Client: The target is proteasome assembly chaperone 1 from Poaceae.

Target sequence: MEDVVTDAPPPSRFSPDDLDNFAAPPPQPTPILVVSPANPSPAPRRLLILLISPTSLALLPHLPSPPPLHASLLLPELPLERSQPPIRVYLHAPSGTLLAAAHGPAPVPAHRARAVARSLVSALQPEEVLVLDAVRSGAYRGRLAADEPVEGKLETRAARGRGGVGAARGVAALAPPGSVVDGLGAAVLAECEMRGKAASMVVTWPEGARPAEFGVMRRVAAELGVDPAKAAAGRVAGRAELDALYT

Starting nanobody, numbered sequentially along the chain: DVQLVESGGGLVQPGGSLRLSCAASGFTSSLKIMGWFRQAPGKEREFIGAIAVSNSRTFYAVSEKGRFTISRDNSKNTLYLQMNSLRPEDTAVYYCAANRPAVINENNMDYWGQGTLVTVSS

Modelled complex:
């Protein structure tokens, strides 16, 4: 392994070739959002639901009709195939809700989460945001047992005054206090806080649990016209199964 | 202050190939993304694919299924669309577009070319 460690920027007298052996990675390019031309502009008061957990993503194959693709988010630095962007945004036409699906073996890298969150929020301009994520065991301070589901939320100040965003209403605050969340969901919540935007992030455990096991998922399913019993019967699938909906 | 001029359109037989060019001039350093769209008569404009200016990474609409290739010559400030295995349904006006933000949106691109007609006749 070539281990390049620098405490300071390379001196300006170095050539570009010298820097290749000892340099930090080049600055990361801006994420690219591709909006599908066949879709109308989002309606006022649009809700964005960011589906990160496998449990939340399991709802998408069971929509009554396949939602049209509204946008795709791409990371130009990643070796992406043409049909596999890290995030796909679908339009649920009956409700006007945007469904951003972010899952699979090639998730948004943690160091890119802020830039991706900024791009999603700035380009999609949602009025409210709901993030459906999973507990990451390294950041959670409470007990994680396979037979004890966890469902808790974190919210922006704008969301707390109204008891939560959409299906997050009635979800208890994540306990114990001081639990740390990270990744794309946390970055989206932080971006919304900076903008004064109402956002709720609901985290669930176990990561692969069926949607029907969580109140938040049953409420989202009802809003989207999904029978939660059908979603509960299937395995929770990754990005590859979601991609098959559109091939 | 950015101008996009397409060229290379014309008549081609089914199964043939055609290469379109888009010359960019003016204040092109502000552009983050360039791409190709097309519009068949009586249809909505559709996205074909695009290239990120920063690292020349290309990406395509799923419907193209690998028949089209986008490339860019930075030294000439020119975007290309190589089209292979052409079919009569590819008959359309082909547009070059560019944007200052890193967003591709048919309804909100900063700069458009005038278009070049491609006809694929049986």
């Amino acid at each position: 392994m070539e281990d390049v460690v620098t405490d300071a920027p390379p001196p300006s007298r170095f050539s570009p070739d010298d820097l290749d052996n000892f340099a930090a990675p080049p600055p990361q390019p801006t994420p690219i959002l591709v909006v599908s031309p066949a879709n109308p502009s989002p309606a006022p008061r649009r809700l964005l639901i960011l589906l990160i957990s496998p449990t939340s993503l399991a709802l998408l194959p069971h929509l009554p009709s396949p939602p049209p693709l509204h946008a795709s988010l791409l990371l130009p630095e990643l070796p992406l195939e043409r049909s596999q962007p890290p995030i796909r945004v679908y339009l649920h036409a009956p409700s006007g809700t945007l469904l951003a699906a972010a899952h699979g073996p090639a998730p948004v890298p943690a160091h890119r989460a802020r830039a991706v969150a900024r791009s999603l929020v700035s380009a999609l301009q949602p009025e409210e945001v709901l993030v459906l994520d999973a507990v990451r065991s390294g950041a959670y301070r409470g007990r994680l047992a396979a037979d004890e589901p966890v469902e808790g939320k974190l919210e922006t100040r704008a969301a707390r005054g109204r008891g939560g965003v959409g299906a997050a209403r009635g979800v208890a605050a994540l306990a114990p206090p001081g639990s740390v969340v990270d990744g794309l969901g946390a970055a989206v919540l932080a971006e919304c806080e900076m903008r004064g935007k109402a956002a709720s992030m609901v985290v669930t455990w176990p990561e692969g649990a069926r949607p029907a096991e969580f109140g938040v998922m049953r409420r989202v399913a009802a809003e989207l016209g999904v029978d939660p019993a059908k979603a509960a019967a299937g395995r929770v699938a990754g990005r590859a199964e979601l991609d098959a909906l559109y091939t | 202050d950015v101008q996009l001029v397409e060229s290379g359109g014309g008549l081609v037989q089914p199964g043939g190939s055609l290469r379109l060019s888009c010359a960019a001039s003016g204040f092109t350093s502000s552009l983050k993304i360039m791409g190709w769209f097309r519009q068949a008569p009586g249809k909505e404009r559709e996205f074909i694919g695009a290239i990120a200016v920063s690292n020349s990474r290309t990406f395509y609409a799923v419907s193209e299924k690998g028949r089209f290739t986008i490339s860019r010559d930075n030294s000439k400030n020119t975007l290309y669309l190589q089209m292979n295995s052409l079919r009569p349904e590819d008959t359309a006006v082909y547009y070059c577009a560019a944007n200052r933000p890193a967003v591709i949106n048919e309804n909100n691109m900063d700069y458009w070319g005038q278009g070049t007609l491609v006809t694929v006749s049986s």

Consultant: All structures and binding effects here are computed predictions rather than measurements.

Client: The first mutant changes Ile104 to Asp in the binder's CDR3. The isoleucine rests against target Val34 and forms backbone hydrogen bonds with Leu33 and Val35. What would you expect this to do to binding?

Consultant: Probably weaken it. The mutant has no reliable predicted pose, but a charged side chain likely suits greasy target Val34 poorly. Ile104 stays.

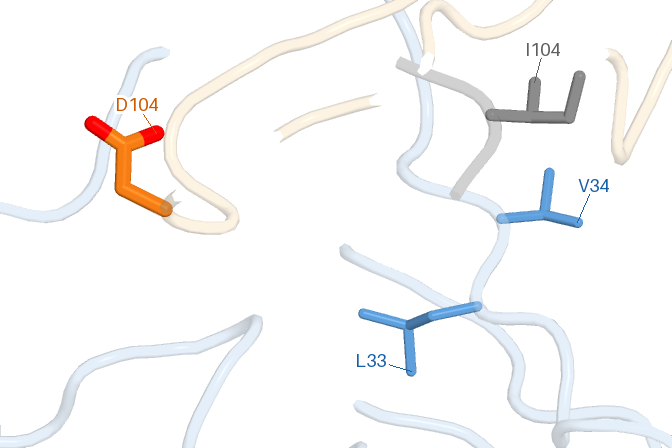
Ile104 to Asp, overlaid on the earlier pose, with the old side chain gray, the new one orange, and target Leu33 and Val34 blue. Only one of the repeated predictions is pictured each time, with dashes for its possible hydrogen bonds; only those that persist from model to model count as bonds in the text.

Client: Binder Phe59, in CDR2, touches target Ile32, Val34 and Leu74. If we introduce Phe59 to Trp, should we expect improvement?

Consultant: Yes, a large one is predicted, making this the best design so far. The pose shifts, and tryptophan leaves target Ile32, keeps Val34 and Leu74, and reaches Leu80, Glu81 and Arg82. Its broader ring probably bridges the target's strands and this loop. Binder Arg57 gains packing against target Leu78 and Pro79, and binder Tyr60 gains a backbone hydrogen bond to target Arg82, while binder Asn105 eases off target Val35.

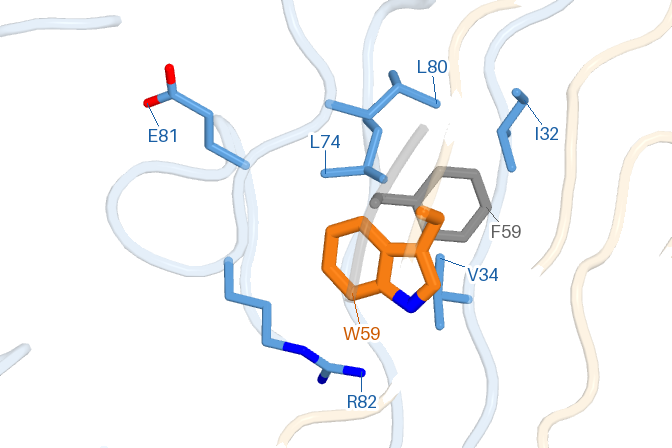
Phe59 to Trp, with target Ile32, Val34, Leu74, Leu80, Glu81 and Arg82.

Client: CDR3's Ala102 sits against target Thr30 and Ile32 and pairs its backbone with Leu33. Can Ala102 to Met out-bind the best design so far?

Consultant: No, it is predicted to fall far short, with no dependable placement. Backbone pairing holds this position close to the target, perhaps leaving no room for methionine.

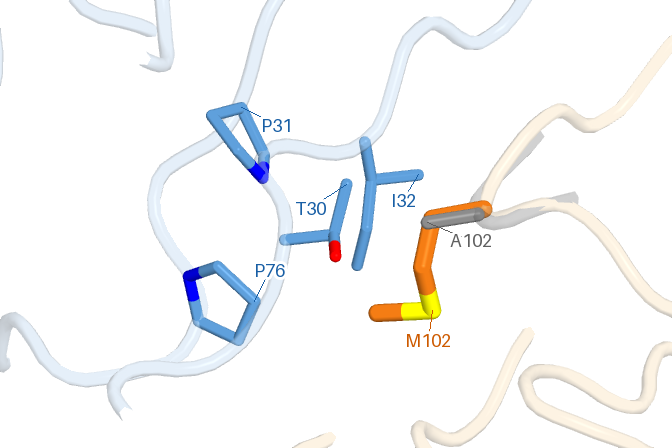
Ala102 to Met, with target Thr30, Pro31, Ile32 and Pro76.

Client: Binder Ile104 now touches target Ile32 and Val34, with its backbone bonds intact. True or false: Ile104 to Phe changes binding very little.

Consultant: False; predicted binding deteriorates sharply, and the pose is uncertain. Being hydrophobic is apparently not enough, and the ring may crowd the paired backbones.

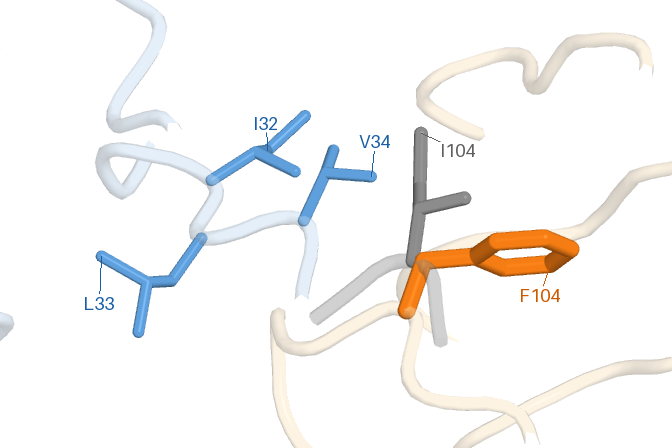
Ile104 to Phe, with target Ile32, Leu33 and Val34.

Client: Val103 in CDR3 only grazes target Leu33, Val35 and Ala123. What would you expect from Val103 to Leu?

Consultant: Much weaker predicted binding, without a settled pose. Valine branches close to the backbone and favors an extended chain, so it may help its neighbors pair with the target strand.

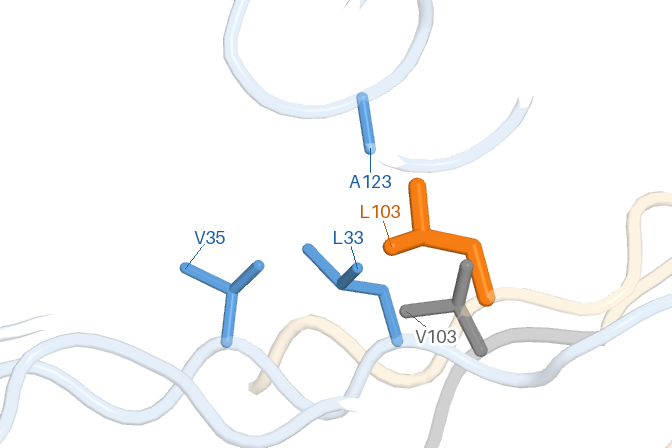
Val103 to Leu, with target Leu33, Val35 and Ala123.

Client: Ser30 in CDR1 makes no consistent contact with the target. Should Ser30 to Val improve the binder?

Consultant: No, expect a steep decline. The mutant cannot be placed reliably, and the contacts do not explain why.

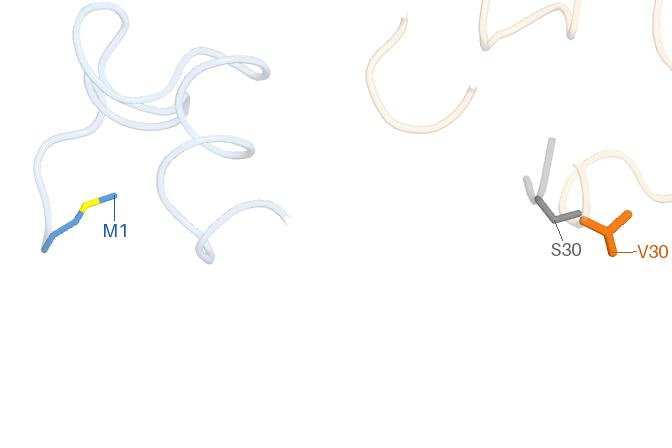
Ser30 to Val, with target Met1.

Client: Also in CDR1, Ile33 leans on target Ile32. Can Ile33 to Leu beat the best design so far?

Consultant: No, it falls far short in the predictions, and no clear binding arrangement emerges. The two side chains are equal in size and similarly greasy, so the position of the branch probably matters.

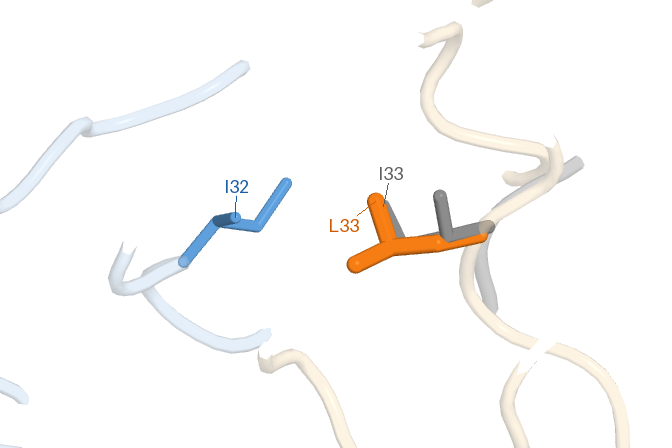
Ile33 to Leu, with target Ile32.

Client: Asn107 in CDR3 lies against target Pro37 and hydrogen-bonds to its backbone. True or false: Asn107 to Tyr changes binding very little.

Consultant: True, as modelled. Tyrosine bonds to the backbone of target Ser36, Pro37 and Ala38 and touches Pro37, Ala38 and Pro40. The added contacts may only repay the cost of ordering the loop and displacing water. The edit is not kept.

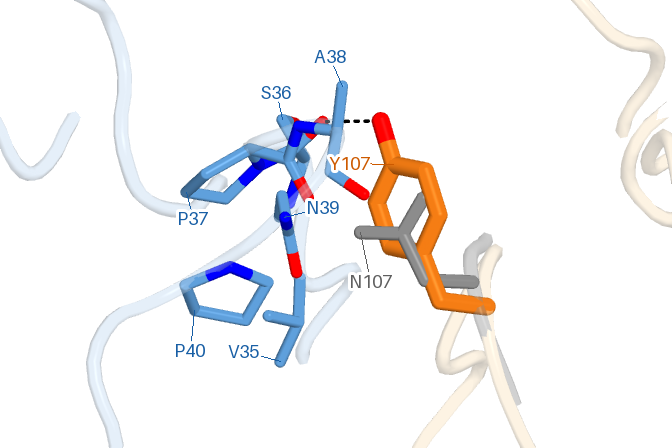
Asn107 to Tyr, with target Val35 through Pro40.

Client: Ser54 in CDR2 just brushes target Pro29. What should Ser54 to Arg do to binding, if anything?

Consultant: Weaken it greatly, by prediction, leaving no trustworthy pose. Arginine's bulk or positive charge may be unwelcome at this edge of the interface.

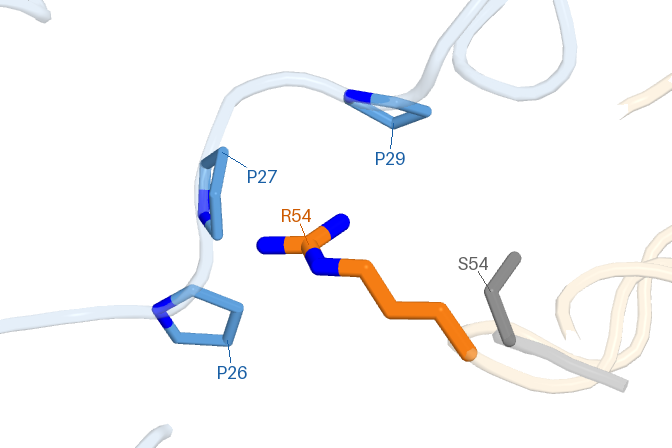
Ser54 to Arg, with target Pro26, Pro27 and Pro29.

Client: CDR3's Asn105 has only slight contact with target Val35. With Asn105 to Val, should we expect improvement?

Consultant: No, expect a large decline and an unresolved pose. So slight a contact does not explain it, though asparagine might support the shape of CDR3.

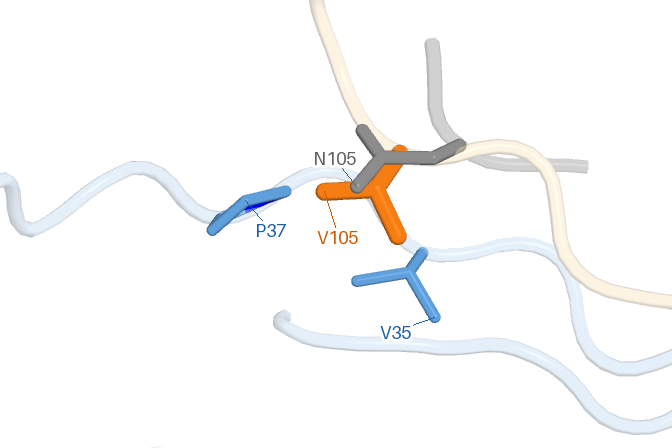
Asn105 to Val, overlaid on the earlier pose, with target Val35 and Pro37.

Client: Asn105 to Ser keeps that lightly touching binder residue polar. Can it out-bind the best design so far?

Consultant: No, its computed binding falls far short, again with no convincing placement. Polarity alone seems insufficient, which suggests that asparagine's particular geometry matters.

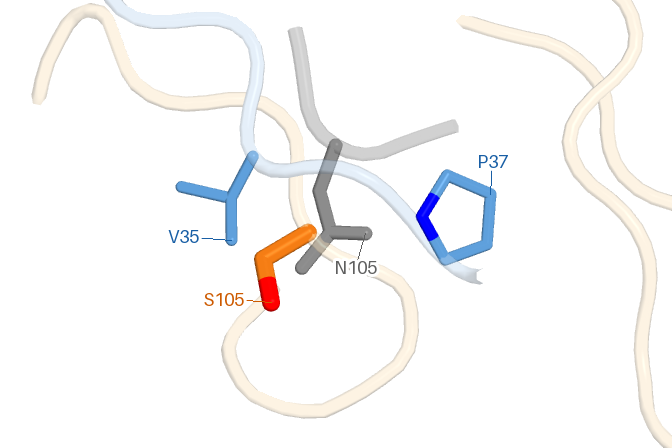
Asn105 to Ser, with target Val35 and Pro37.

Client: Ile104 to Val shortens the binder side chain lying on target Ile32 and Val34. True or false: binding hardly changes.

Consultant: False; it is expected to deteriorate badly, and the pose is in doubt. With aspartate and phenylalanine also losing, the site seems to need a hydrophobic group of isoleucine's size and shape.

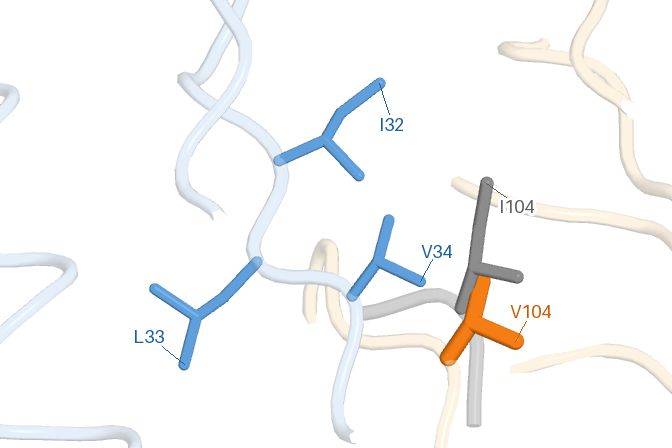
Ile104 to Val, with target Ile32, Leu33 and Val34.

Client: Back at binder Ser54, which skims target Pro29, what would you expect from Ser54 to Asp?

Consultant: Stronger predicted binding, so this becomes the best design so far. Aspartate only grazes target Thr30. Binder Ile33 loses its packing with target Ile32, binder Asn55 its hydrogen bond to target Pro76, and binder Arg57 its packing with target Leu78. These contacts do not explain the gain, though the contrast with arginine hints at a preference for a short, negative side chain.

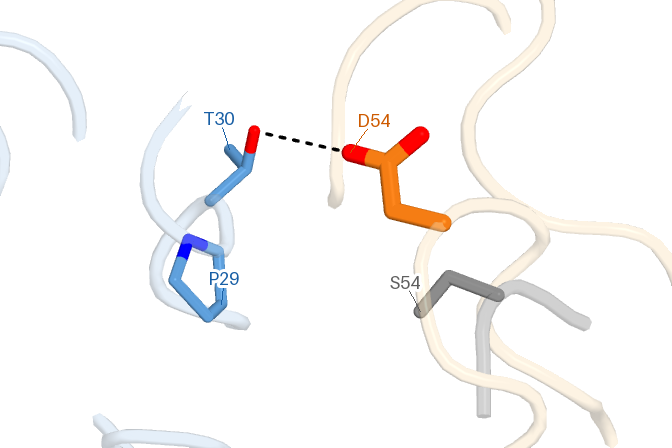
Ser54 to Asp, with target Pro29 and Thr30.

Client: Binder Asn107 now simply rests on target Pro37. If we introduce Asn107 to Arg, should the binder improve?

Consultant: Yes, a large improvement is expected, and the edit joins the best design so far. Arginine hydrogen-bonds to the backbone of target Pro37 and Ala38 and lies against Pro37 and Pro40. Binder Glu106 also gains packing and a hydrogen bond with target Ser36. Arginine's flexible stem and hydrogen-donating tip plausibly suit proline rings and exposed carbonyls. Tyrosine reaches the same loop without benefit, so charge or geometry may matter, although that mutant lacks Asp54.

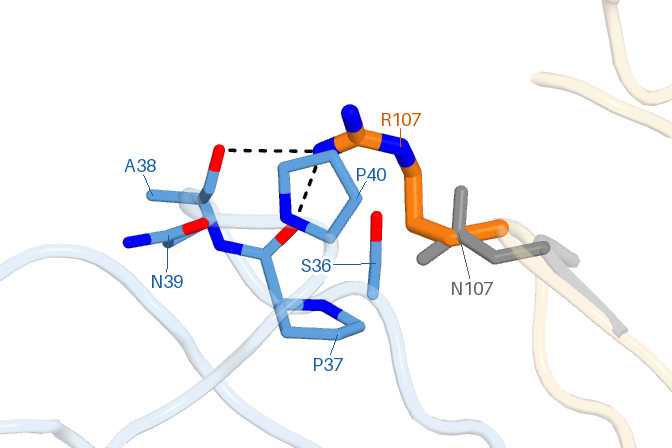
Asn107 to Arg, with target Ser36 through Pro40.

Client: Binder Asn105 now brushes target Val35 and Pro37. Can Asn105 to Asp out-bind the best design so far?

Consultant: No, it is predicted to fall far short. Aspartate settles against target Val35, but binder Trp59 trades target Glu81 and Arg82 for Ile32, and binder Glu106 loses target Val34. Aspartate has nearly asparagine's shape, so the new charge or the missing amide donor probably disturbs the fit.

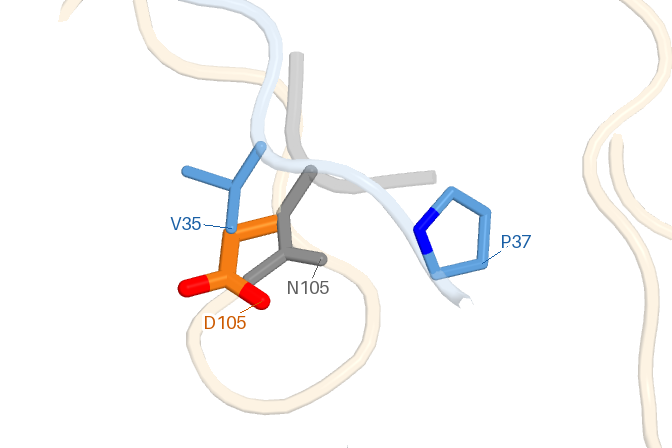
Asn105 to Asp, with target Val35 and Pro37.

Client: Binder Trp59 spans target Val34, Leu74, Leu80, Glu81 and Arg82. True or false: Trp59 to Phe makes little difference in this design.

Consultant: False; modelled binding drops steeply. Phenylalanine retains only target Leu74, its smaller ring apparently unable to reach the loop.

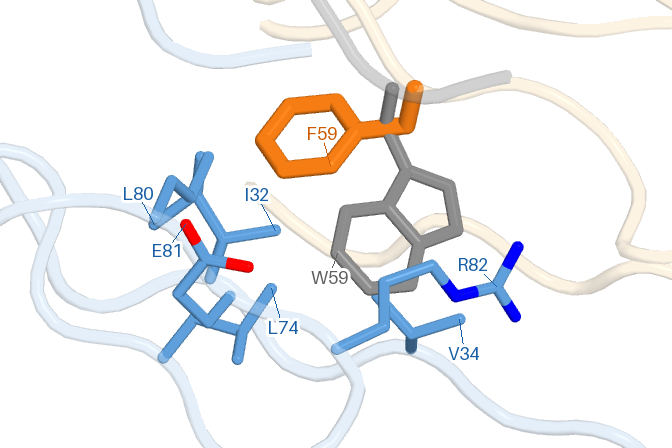
Trp59 to Phe, with target Ile32, Val34, Leu74, Leu80, Glu81 and Arg82.

Client: Trp59 to Met puts a flexible side chain on that same target patch. What effect would you expect?

Consultant: Much weaker binding is predicted. Methionine touches only target Ile32 and Leu74, and target Arg82 loses both its hydrogen bond with binder Tyr60 and its packing with binder Val62. Tryptophan's broad ring likely helps seat these framework residues against the loop, and it stays.

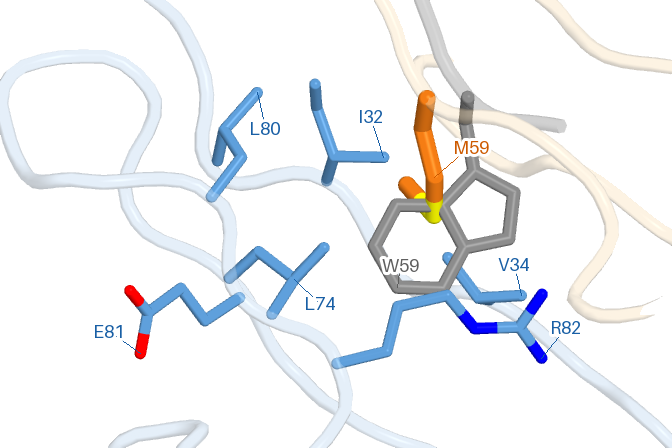
Trp59 to Met, with target Ile32, Val34, Leu74, Leu80, Glu81 and Arg82.

Client: Which design is best overall?

Consultant: The one combining Phe59 to Trp, Ser54 to Asp and Asn107 to Arg. It is predicted to bind far better than the start, with a confidently modelled interface.

Its sequence: DVQLVESGGGLVQPGGSLRLSCAASGFTSSLKIMGWFRQAPGKEREFIGAIAVDNSRTWYAVSEKGRFTISRDNSKNTLYLQMNSLRPEDTAVYYCAANRPAVINERNMDYWGQGTLVTVSS

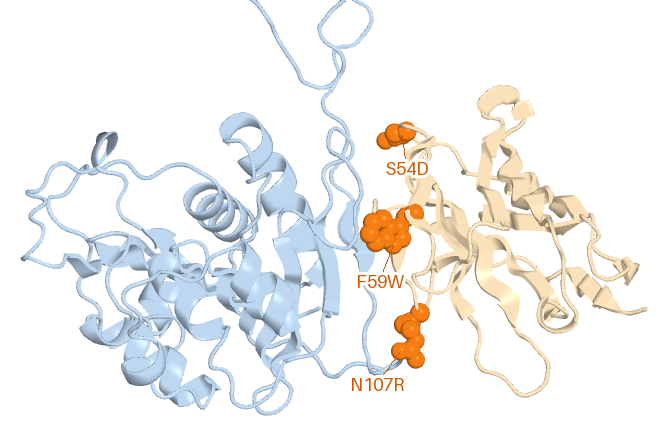
The whole final complex, with the target pale blue, the binder pale orange, and side chains that differ from the start as orange spheres.

Client: What does this target want from a binder?

Consultant: The predictions favor a CDR3 that pairs with the target's strand, the backbones of binder Ala102, Ile104 and Glu106 bonding along target Leu33 and Val35. That stretch does best with a small residue at 102, valine at 103, isoleucine at 104 over target Ile32 and Val34, and asparagine at 105. Binder Glu106 adds a hydrogen bond to target Ser36 and a salt bridge to target Arg82, while binder Arg107 holds the target loop from Pro37 to Pro40.

In CDR2 they favor tryptophan at 59, linking target Val34 and Leu74 to the loop from Leu80 to Arg82, and aspartate rather than arginine at 54. Binder Asn55 and Arg57 cover target Pro76, and binder Tyr60 and Val62 meet target Arg82.

They disfavor a smaller side chain at binder position 59, added bulk at 102 to 104, and negative charge at 104 or 105. Even mild edits such as Ile104 to Val, Ile33 to Leu and Ser30 to Val carry large predicted costs, so neither similar chemistry nor sparse contact makes a position safe to change.